User: A tryptophan, with its broad double ring, lies in a helix at the site of interest on this target, a bacterial GNAT family acetyltransferase. What does the site want from a 63-residue minibinder?

Target: MIRKLQKEDLEEALLLWEEENIKAHDFINEDYWKNQMDSVREQLPQSTVYVYVNDKGQIVGFIGLIEDYIAGLFVKTTEQSKGIGKQLLDYVKNNKTKLTLEAFAKNKRAVAFYHREGFSIQDENIDEDTREKEFVMVWQRVERY

Starting binder: MSGSEGTPRKLARYVIGSLEEFSRRMKATGSEAERADLQRRYDHATPFLAKLLRQIEERAARQ

Predicted complex (target, then binder):
């Protein structure tokens, strides 16, 4: 079930954020993520966040947005390949004509996922903090008329 | 999977661009409803940007 983040969900979502970023980015020191936890804790309540909740009431994925920017999309490793990422992304696409995001180029699984979901690489950047290459990826709704 | 990871610096860059776009559209539109919507979004994003900039400054001071 997909629903909006509630205040009670905040710490569970933060743990998911930390765990999944560390797992997905073995080319970045884990302290990069751990040192940002306080900032993310402050930012999440001010973002538009949708959580995916399993039958046991556990948060197993979430997507966070600021306007048309996807600030993050996370799915618990044990729940991956069940279409949760696509469901979260489709949920936010319903209200949008354009979405943009940045993903580390070495996170090939994420880049491949966004390509399958209709995003295209529009630009590249070097992230100043990590010195890693990132792709700017964009999705735009196609009108049917 | 893990996708985009919005750090304060990346979010601040995006929000600054959004504020600039909102300002341009507010000046160009003839629709009061659209102008009012853009003004609300602008006003909502401004304090958020201030918090992001403070987080960037605090992290730099810790380094």
């Amino acid at each position: 079930m997909i629903r909006k983040l509630q205040k009670e969900d905040l710490e569970e979502a933060l743990l998911l954020w930390e765990e999944e970023n560390i797992k997905a980015h073995d080319f970045i020191n884990e302290d990069y993520w751990k040192n940002q936890m306080d900032s993310v804790r402050e930012q999440l309540p001010q973002s538009t966040v949708y959580v995916y909740v399993n039958d046991k009431g556990q948060i197993v994925g979430f997507i966070g947005l600021i306007e048309d920017y996807i600030a993050g999309l996370f799915v618990k490793t044990t729940e991956q390949s069940k279409g949760i990422g696509k469901q979260l992304l489709d949920y936010v696409k319903n209200n949008k004509t354009k979405l943009t995001l940045e993903a580390f180029a070495k996170n090939k699984r994420a880049v491949a996922f966004y390509h399958r979901e209709g995003f295209s690489i529009q630009d590249e950047n070097i992230d100043e903090d990590t010195r890693e290459k990132e792709f700017v990826m964009v999705w735009q709704r196609v009108e049917r008329y | 999977m893990s996708g985009s990871e919005g750090t304060p610096r990346k979010l601040a860059r995006y929000v600054i661009g959004s504020l600039e776009e909102f300002s341009r559209r507010m000046k160009a539109t003839g629709s009061e409803a659209e102008r009012a919507d853009l003004q609300r979004r602008y006003d909502h994003a401004t304090p958020f940007l201030a918090k992001l900039l403070r987080q960037i400054e605090e992290r730099a001071a810790r380094q």

Model: The starting binder lays its N-terminal loop along a target strand and sets two helices against the neighbouring surface. All structures and outcomes here are computed predictions, not measurements. Each trial is made from, and compared with, the best design so far, called the reference.

User: What does F48D do?

Model: Binder Phe48, in the second helix, rests against target Gln46 and Ile66. The mutant is a poorer predicted binder. The model cannot place it reliably, but a short, charged aspartate probably makes an unsuitable cover for nonpolar Ile66.

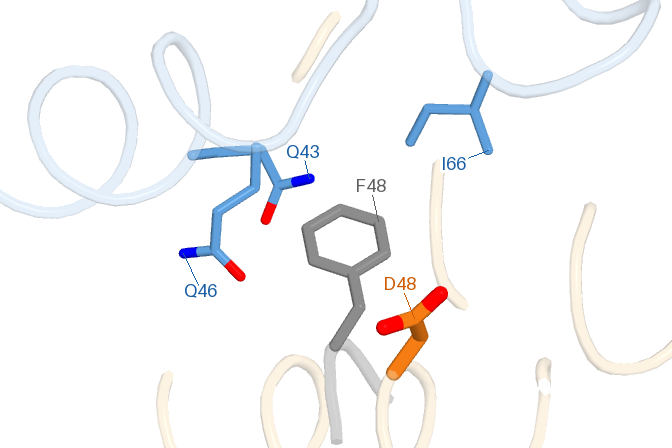
F48D beside target Gln43, Gln46 and Ile66, with the old side chain gray, the new one orange and target residues blue. Throughout, dashed lines are the polar contacts of just the one model drawn; some don't hold up in repeat predictions, and the text doesn't count them.

User: And S4T?

Model: In the binder's loop, Ser4 hydrogen-bonds to the backbone of target Ile70 and Glu102. The prediction is about level, so serine stays. Threonine bonds to the backbone of target Ala71 and Gly72 and touches Leu101, apparently an even exchange.

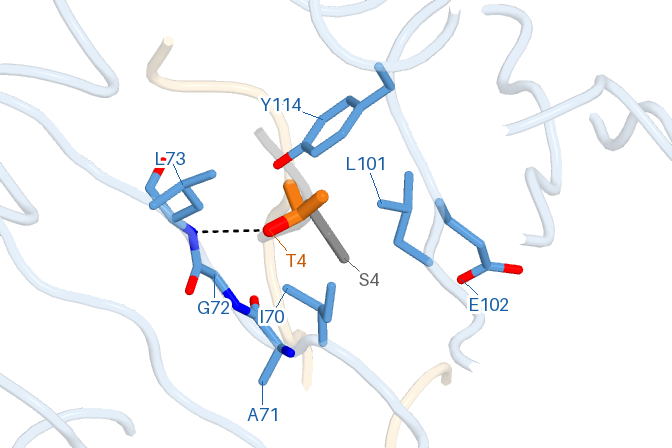
S4T with target Ile70, Ala71, Gly72, Leu101 and Glu102.

User: What about R59N?

Model: Binder Arg59, late in the second helix, hydrogen-bonds to the backbone of target Asn35. The mutation is expected to make little difference and is not kept. Asparagine only grazes the target, while contacts elsewhere come and go, suggesting that the original bond is dispensable.

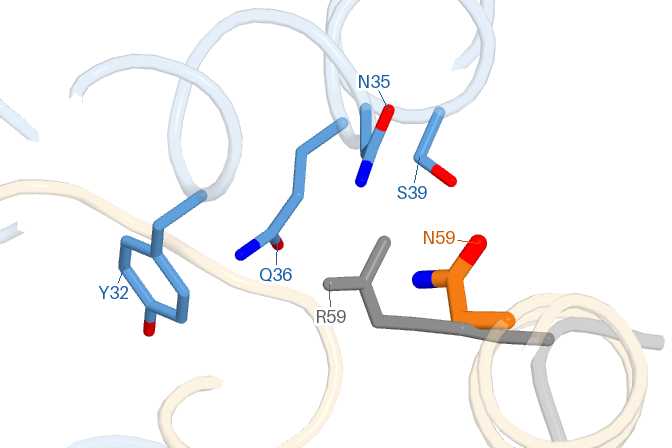
R59N near target Asn35, Gln36 and Ser39.

User: How does L52E fare?

Model: Leu52, in the binder's second helix, lies against target Gln43. Glutamate here is expected to hurt. No dependable structure emerges, though putting a charge where leucine was packed may carry a cost in lost hydration.

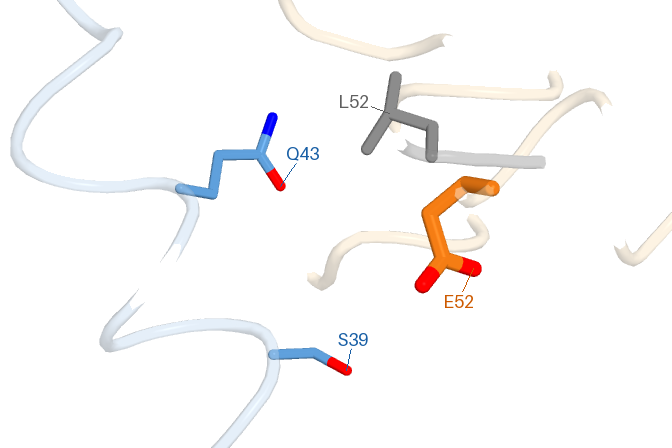
L52E beside target Ser39 and Gln43.

User: What happens with F22R?

Model: Binder Phe22, in the first helix, only brushes target Glu67. The variant is less likely to bind, by the model. Its placement is uncertain, and so faint a contact does not explain the loss. A nearby opposite charge is evidently no guarantee of a gain.

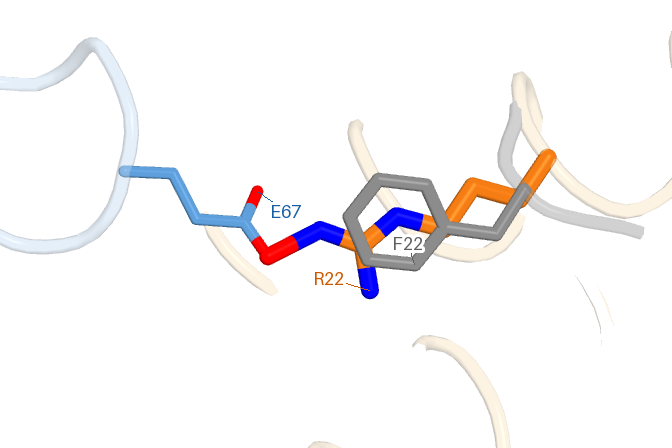
F22R near target Glu67.

User: And E5Y?

Model: Glu5, in the binder's loop, touches target Trp33 and shares a backbone hydrogen bond with Ala71. The mutant is a far better predicted binder and becomes the reference. Tyrosine nestles among target Trp17, Val40, Gln43, Leu44, Ser47, Gly64, Ala71 and Gly72, hydrogen-bonding to Ser47. The binder also shifts, its Met1 trading a backbone bond with target Val75 for one with Leu73. The likely reason for the gain is that the ring fills a largely nonpolar pocket while the hydroxyl finds a polar partner.

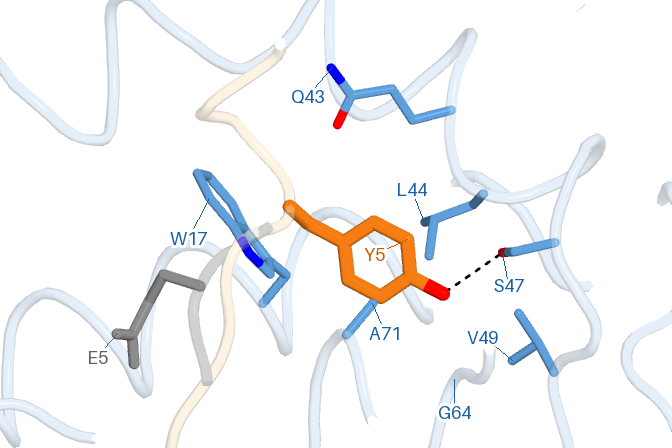
E5Y, with the old binder laid onto the new pose, among target Trp17, Gln43, Leu44 and Ser47.

User: What does S2M change?

Model: Ser2 of the binder's loop now touches target Ala103, hydrogen-bonds to Tyr114 and pairs backbones with Leu73. Predicted binding holds about steady, and the reference stands. Methionine contacts target Ile70, Gly72, Leu101, Ala103 and Tyr114, so wider packing may offset the lost hydrogen bonds.

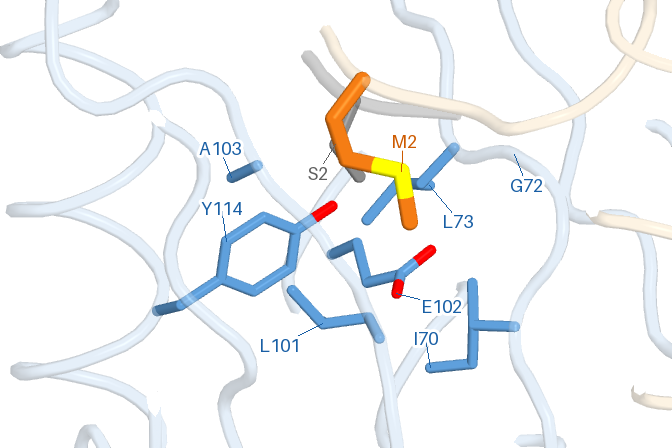
S2M among target Ile70, Leu73, Leu101, Ala103 and Tyr114.

User: How about L11H?

Model: Binder Leu11, in the first helix, sits against target Gln43 and Ile66. This trial comes out far behind in the prediction. Histidine keeps Ile66 but loses Gln43, and its polar ring probably suits this packed position less well than a hydrocarbon side chain.

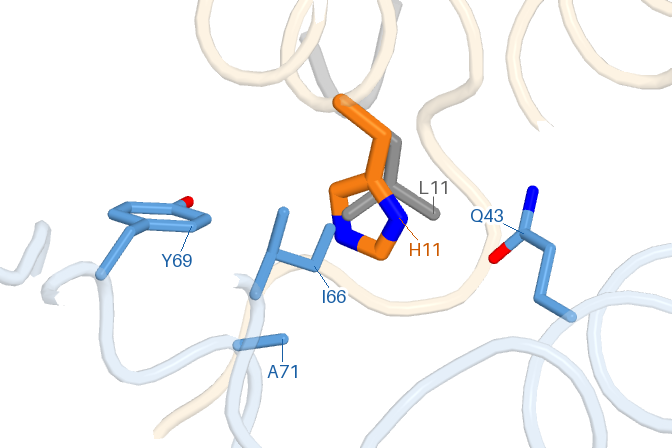
L11H with target Gln43, Ile66, Tyr69 and Ala71.

User: And T7K?

Model: Thr7, in the binder's loop, scarcely reaches target Tyr32 and Asp129. Lysine is expected to help, and it joins Tyr5 in the reference. It lies along target Asp127 and forms salt bridges with Asp127 and Glu134, while binder Arg13 gains one with target Glu128. Length and positive charge seem to suit this acidic patch.

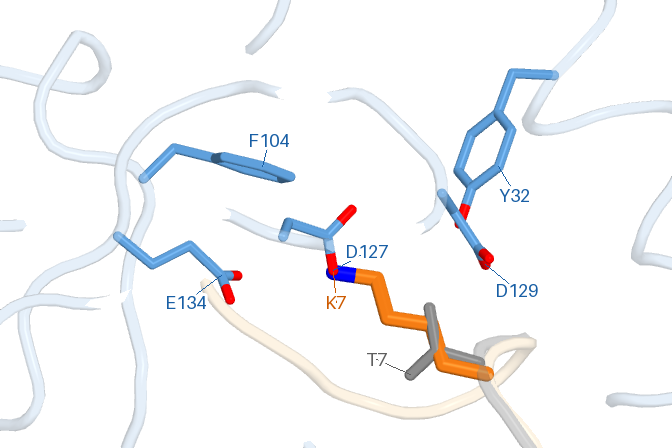
T7K near target Tyr32, Asp127, Asp129 and Glu134.

User: What comes of Y5P+K7S?

Model: Binder Tyr5 fills the pocket beside target Trp17, and binder Lys7 pairs with target Asp127 and Glu134. The double mutant is far less likely to bind, by the model. Proline touches only target Trp17 and Phe74, and serine makes a backbone hydrogen bond to target Gln36. Both the vacated pocket and the missing salt bridges may matter, but this trial cannot apportion the loss.

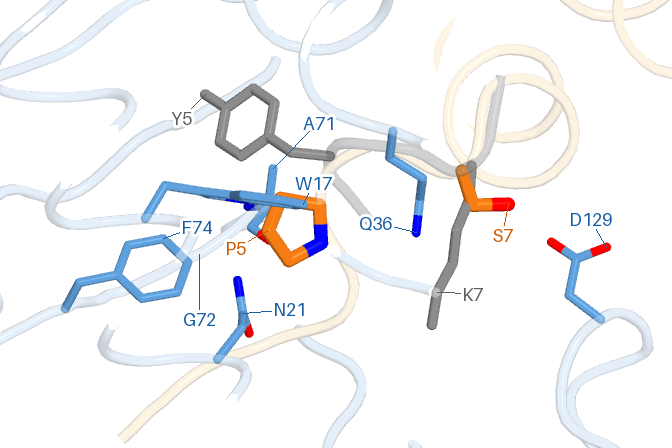
Y5P+K7S with target Trp17, Gln36, Phe74 and Asp129.

User: And Y5S alone?

Model: Binder Tyr5 spans the pocket from target Trp17 to Ser47. With serine, the design is a far poorer predicted binder. The new side chain hydrogen-bonds to Trp17, but the packing disappears and the start of the binder's loop rearranges its contacts. A hydroxyl without the large ring appears insufficient.

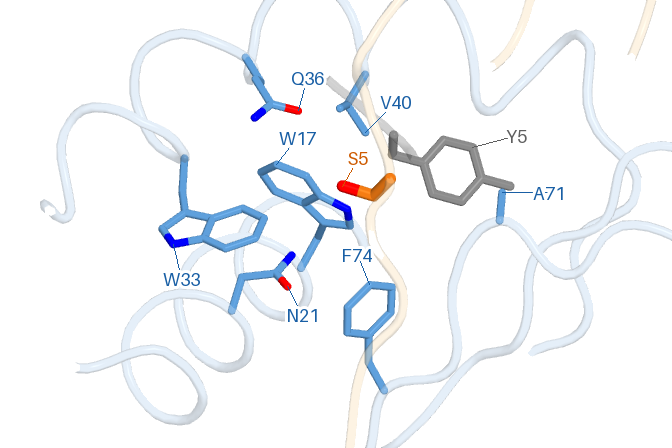
Y5S among target Trp17, Val40, Ala71 and Phe74.

User: What about Y14F+L52V?

Model: Binder Tyr14, in the first helix, rests on target Tyr69 and Glu102, while binder Leu52 meets target Gln43. Together the mutations are expected to hurt greatly. Phenylalanine retains only Tyr69, valine hardly reaches Gln43, and binder Arg41 ends up near the similarly charged target Lys96. Trimming either side chain could loosen the fit, but neither is tested alone.

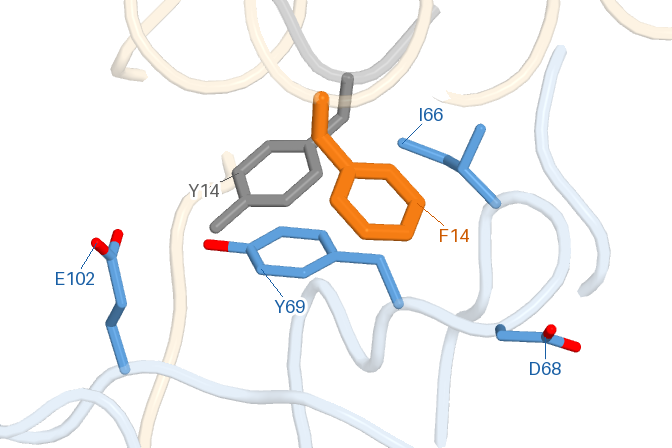
Y14F beside target Ile66, Tyr69 and Glu102.

User: How does Y5T+L52I compare?

Model: In the reference, binder Tyr5 occupies the pocket and binder Leu52 leans on target Gln43. The prediction puts this pair far behind. Threonine hydrogen-bonds to target Trp17 and touches Ala71, pairing backbones with it, while isoleucine has no lasting target contact. Losing the ring could be enough, judging by Y5S, so isoleucine's share is unclear.

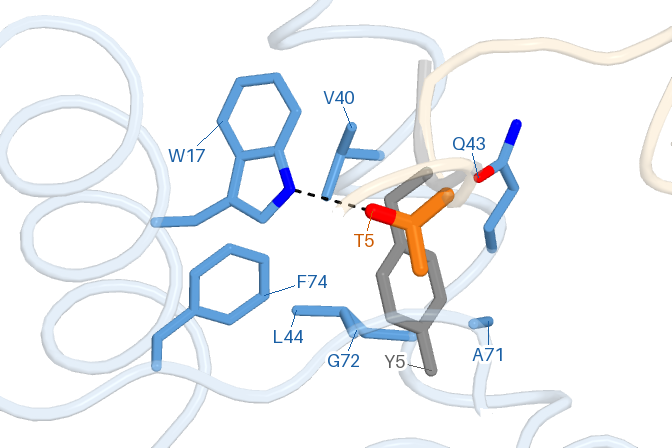
Y5T among target Trp17, Val40, Leu44 and Ala71.

User: And S18D+K51L?

Model: Ser18, in the binder's first helix, skims target Ile66 and Glu67, and Lys51, in its second, touches target Gln46. This pair comes out ahead in the prediction, and both mutations enter the reference. Aspartate lies against target Glu67 and leucine against target Glu42. Leucine may suit the nonpolar stem of that glutamate, but two adjacent acids offer no obvious benefit. The contacts do not clearly explain the gain or which mutation supplies it.

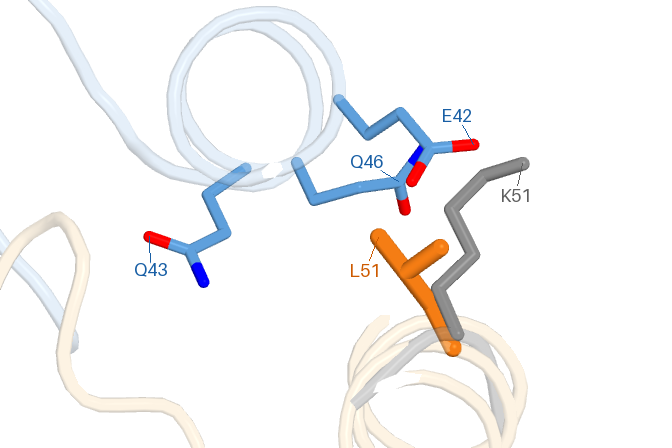
K51L beside target Glu42, Gln43 and Gln46.

User: What does L11F+L51I do?

Model: Binder Leu11 and Leu51 touch target Gln43 and Glu42, respectively. The variant is about as likely to bind, by the model, so both leucines stay. Phenylalanine reaches target Gln43, Ile66, Tyr69 and Ala71, and isoleucine moves to target Gln46. Meanwhile, binder Lys7 and Lys10 lose salt bridges to target Glu134 and Glu102, respectively, which may cancel the added packing.

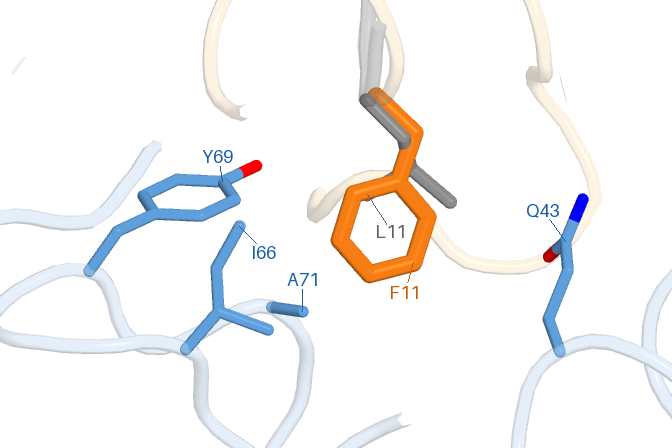
L11F with target Gln43, Ile66, Tyr69 and Ala71.

User: How about F22D+R54D?

Model: Binder Phe22 now rests on target Glu67, and binder Arg54, in the second helix, forms a salt bridge with target Glu42. The result is a poorer predicted binder. Binder Asp22 brings negative charge close to target Glu67, and binder Asp54 makes no sustained contact. Repulsion, the lost bridge or both could be responsible.

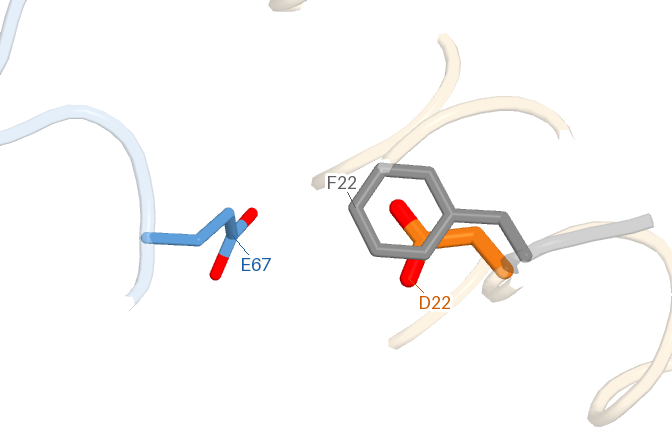
F22D near target Glu67.

User: And F48H?

Model: Binder Phe48 covers target Gln43, Gln46 and Ile66. The prediction is essentially unchanged, and phenylalanine stays. Histidine still contacts Gln46 and Ile66, which suggests that a flat ring can serve here where aspartate does not.

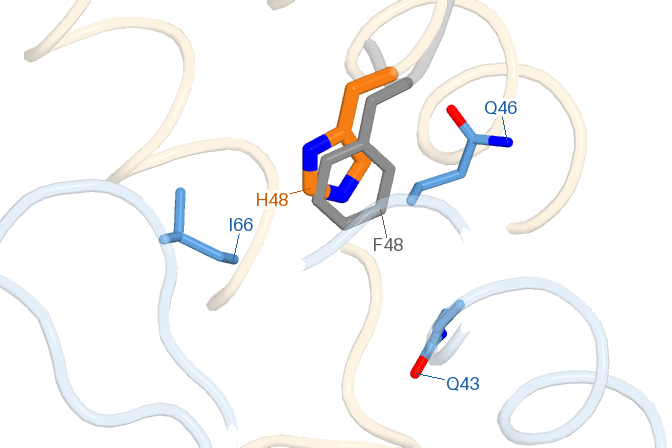
F48H beside target Gln43, Gln46 and Ile66.

User: Which design leads overall, and what does this target want?

Model: The leader carries E5Y+T7K+S18D+K51L and is a far better predicted binder than the start, with a confidently modelled interface.

Its sequence is: MSGSYGKPRKLARYVIGDLEEFSRRMKATGSEAERADLQRRYDHATPFLALLLRQIEERAARQ

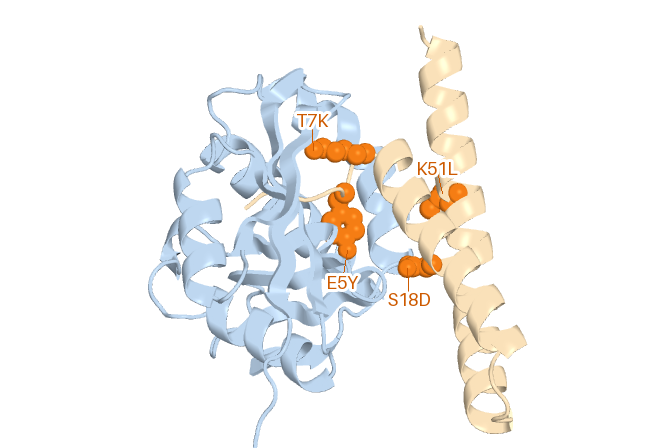
The whole final complex, with the target pale blue, the binder pale orange and side chains that differ from the start as orange spheres.

Above all, the predictions favor tyrosine at binder position 5, filling the pocket beside target Trp17 and hydrogen-bonding to Ser47. They also favor lysine at position 7, which joins binder Arg9, Lys10 and Arg13 opposite the acidic patch around target Asp127, Glu128 and Glu134.

Along the binder's helices, they favor a nonpolar side chain at 11, a ring at 48 and leucine at 52, all gathered around target Gln43, with phenylalanine retained at 22. Binder Asp18 and Leu51 are supported only as a pair, and the case for keeping Tyr14 and Arg54 also rests on double mutations. Binder positions 2, 4 and 59 tolerate the substitutions tried.

The changes to avoid in the binder, by these predictions, are small side chains at 5, histidine at 11, acids at 48 or 52, and arginine, or possibly any charge, at 22.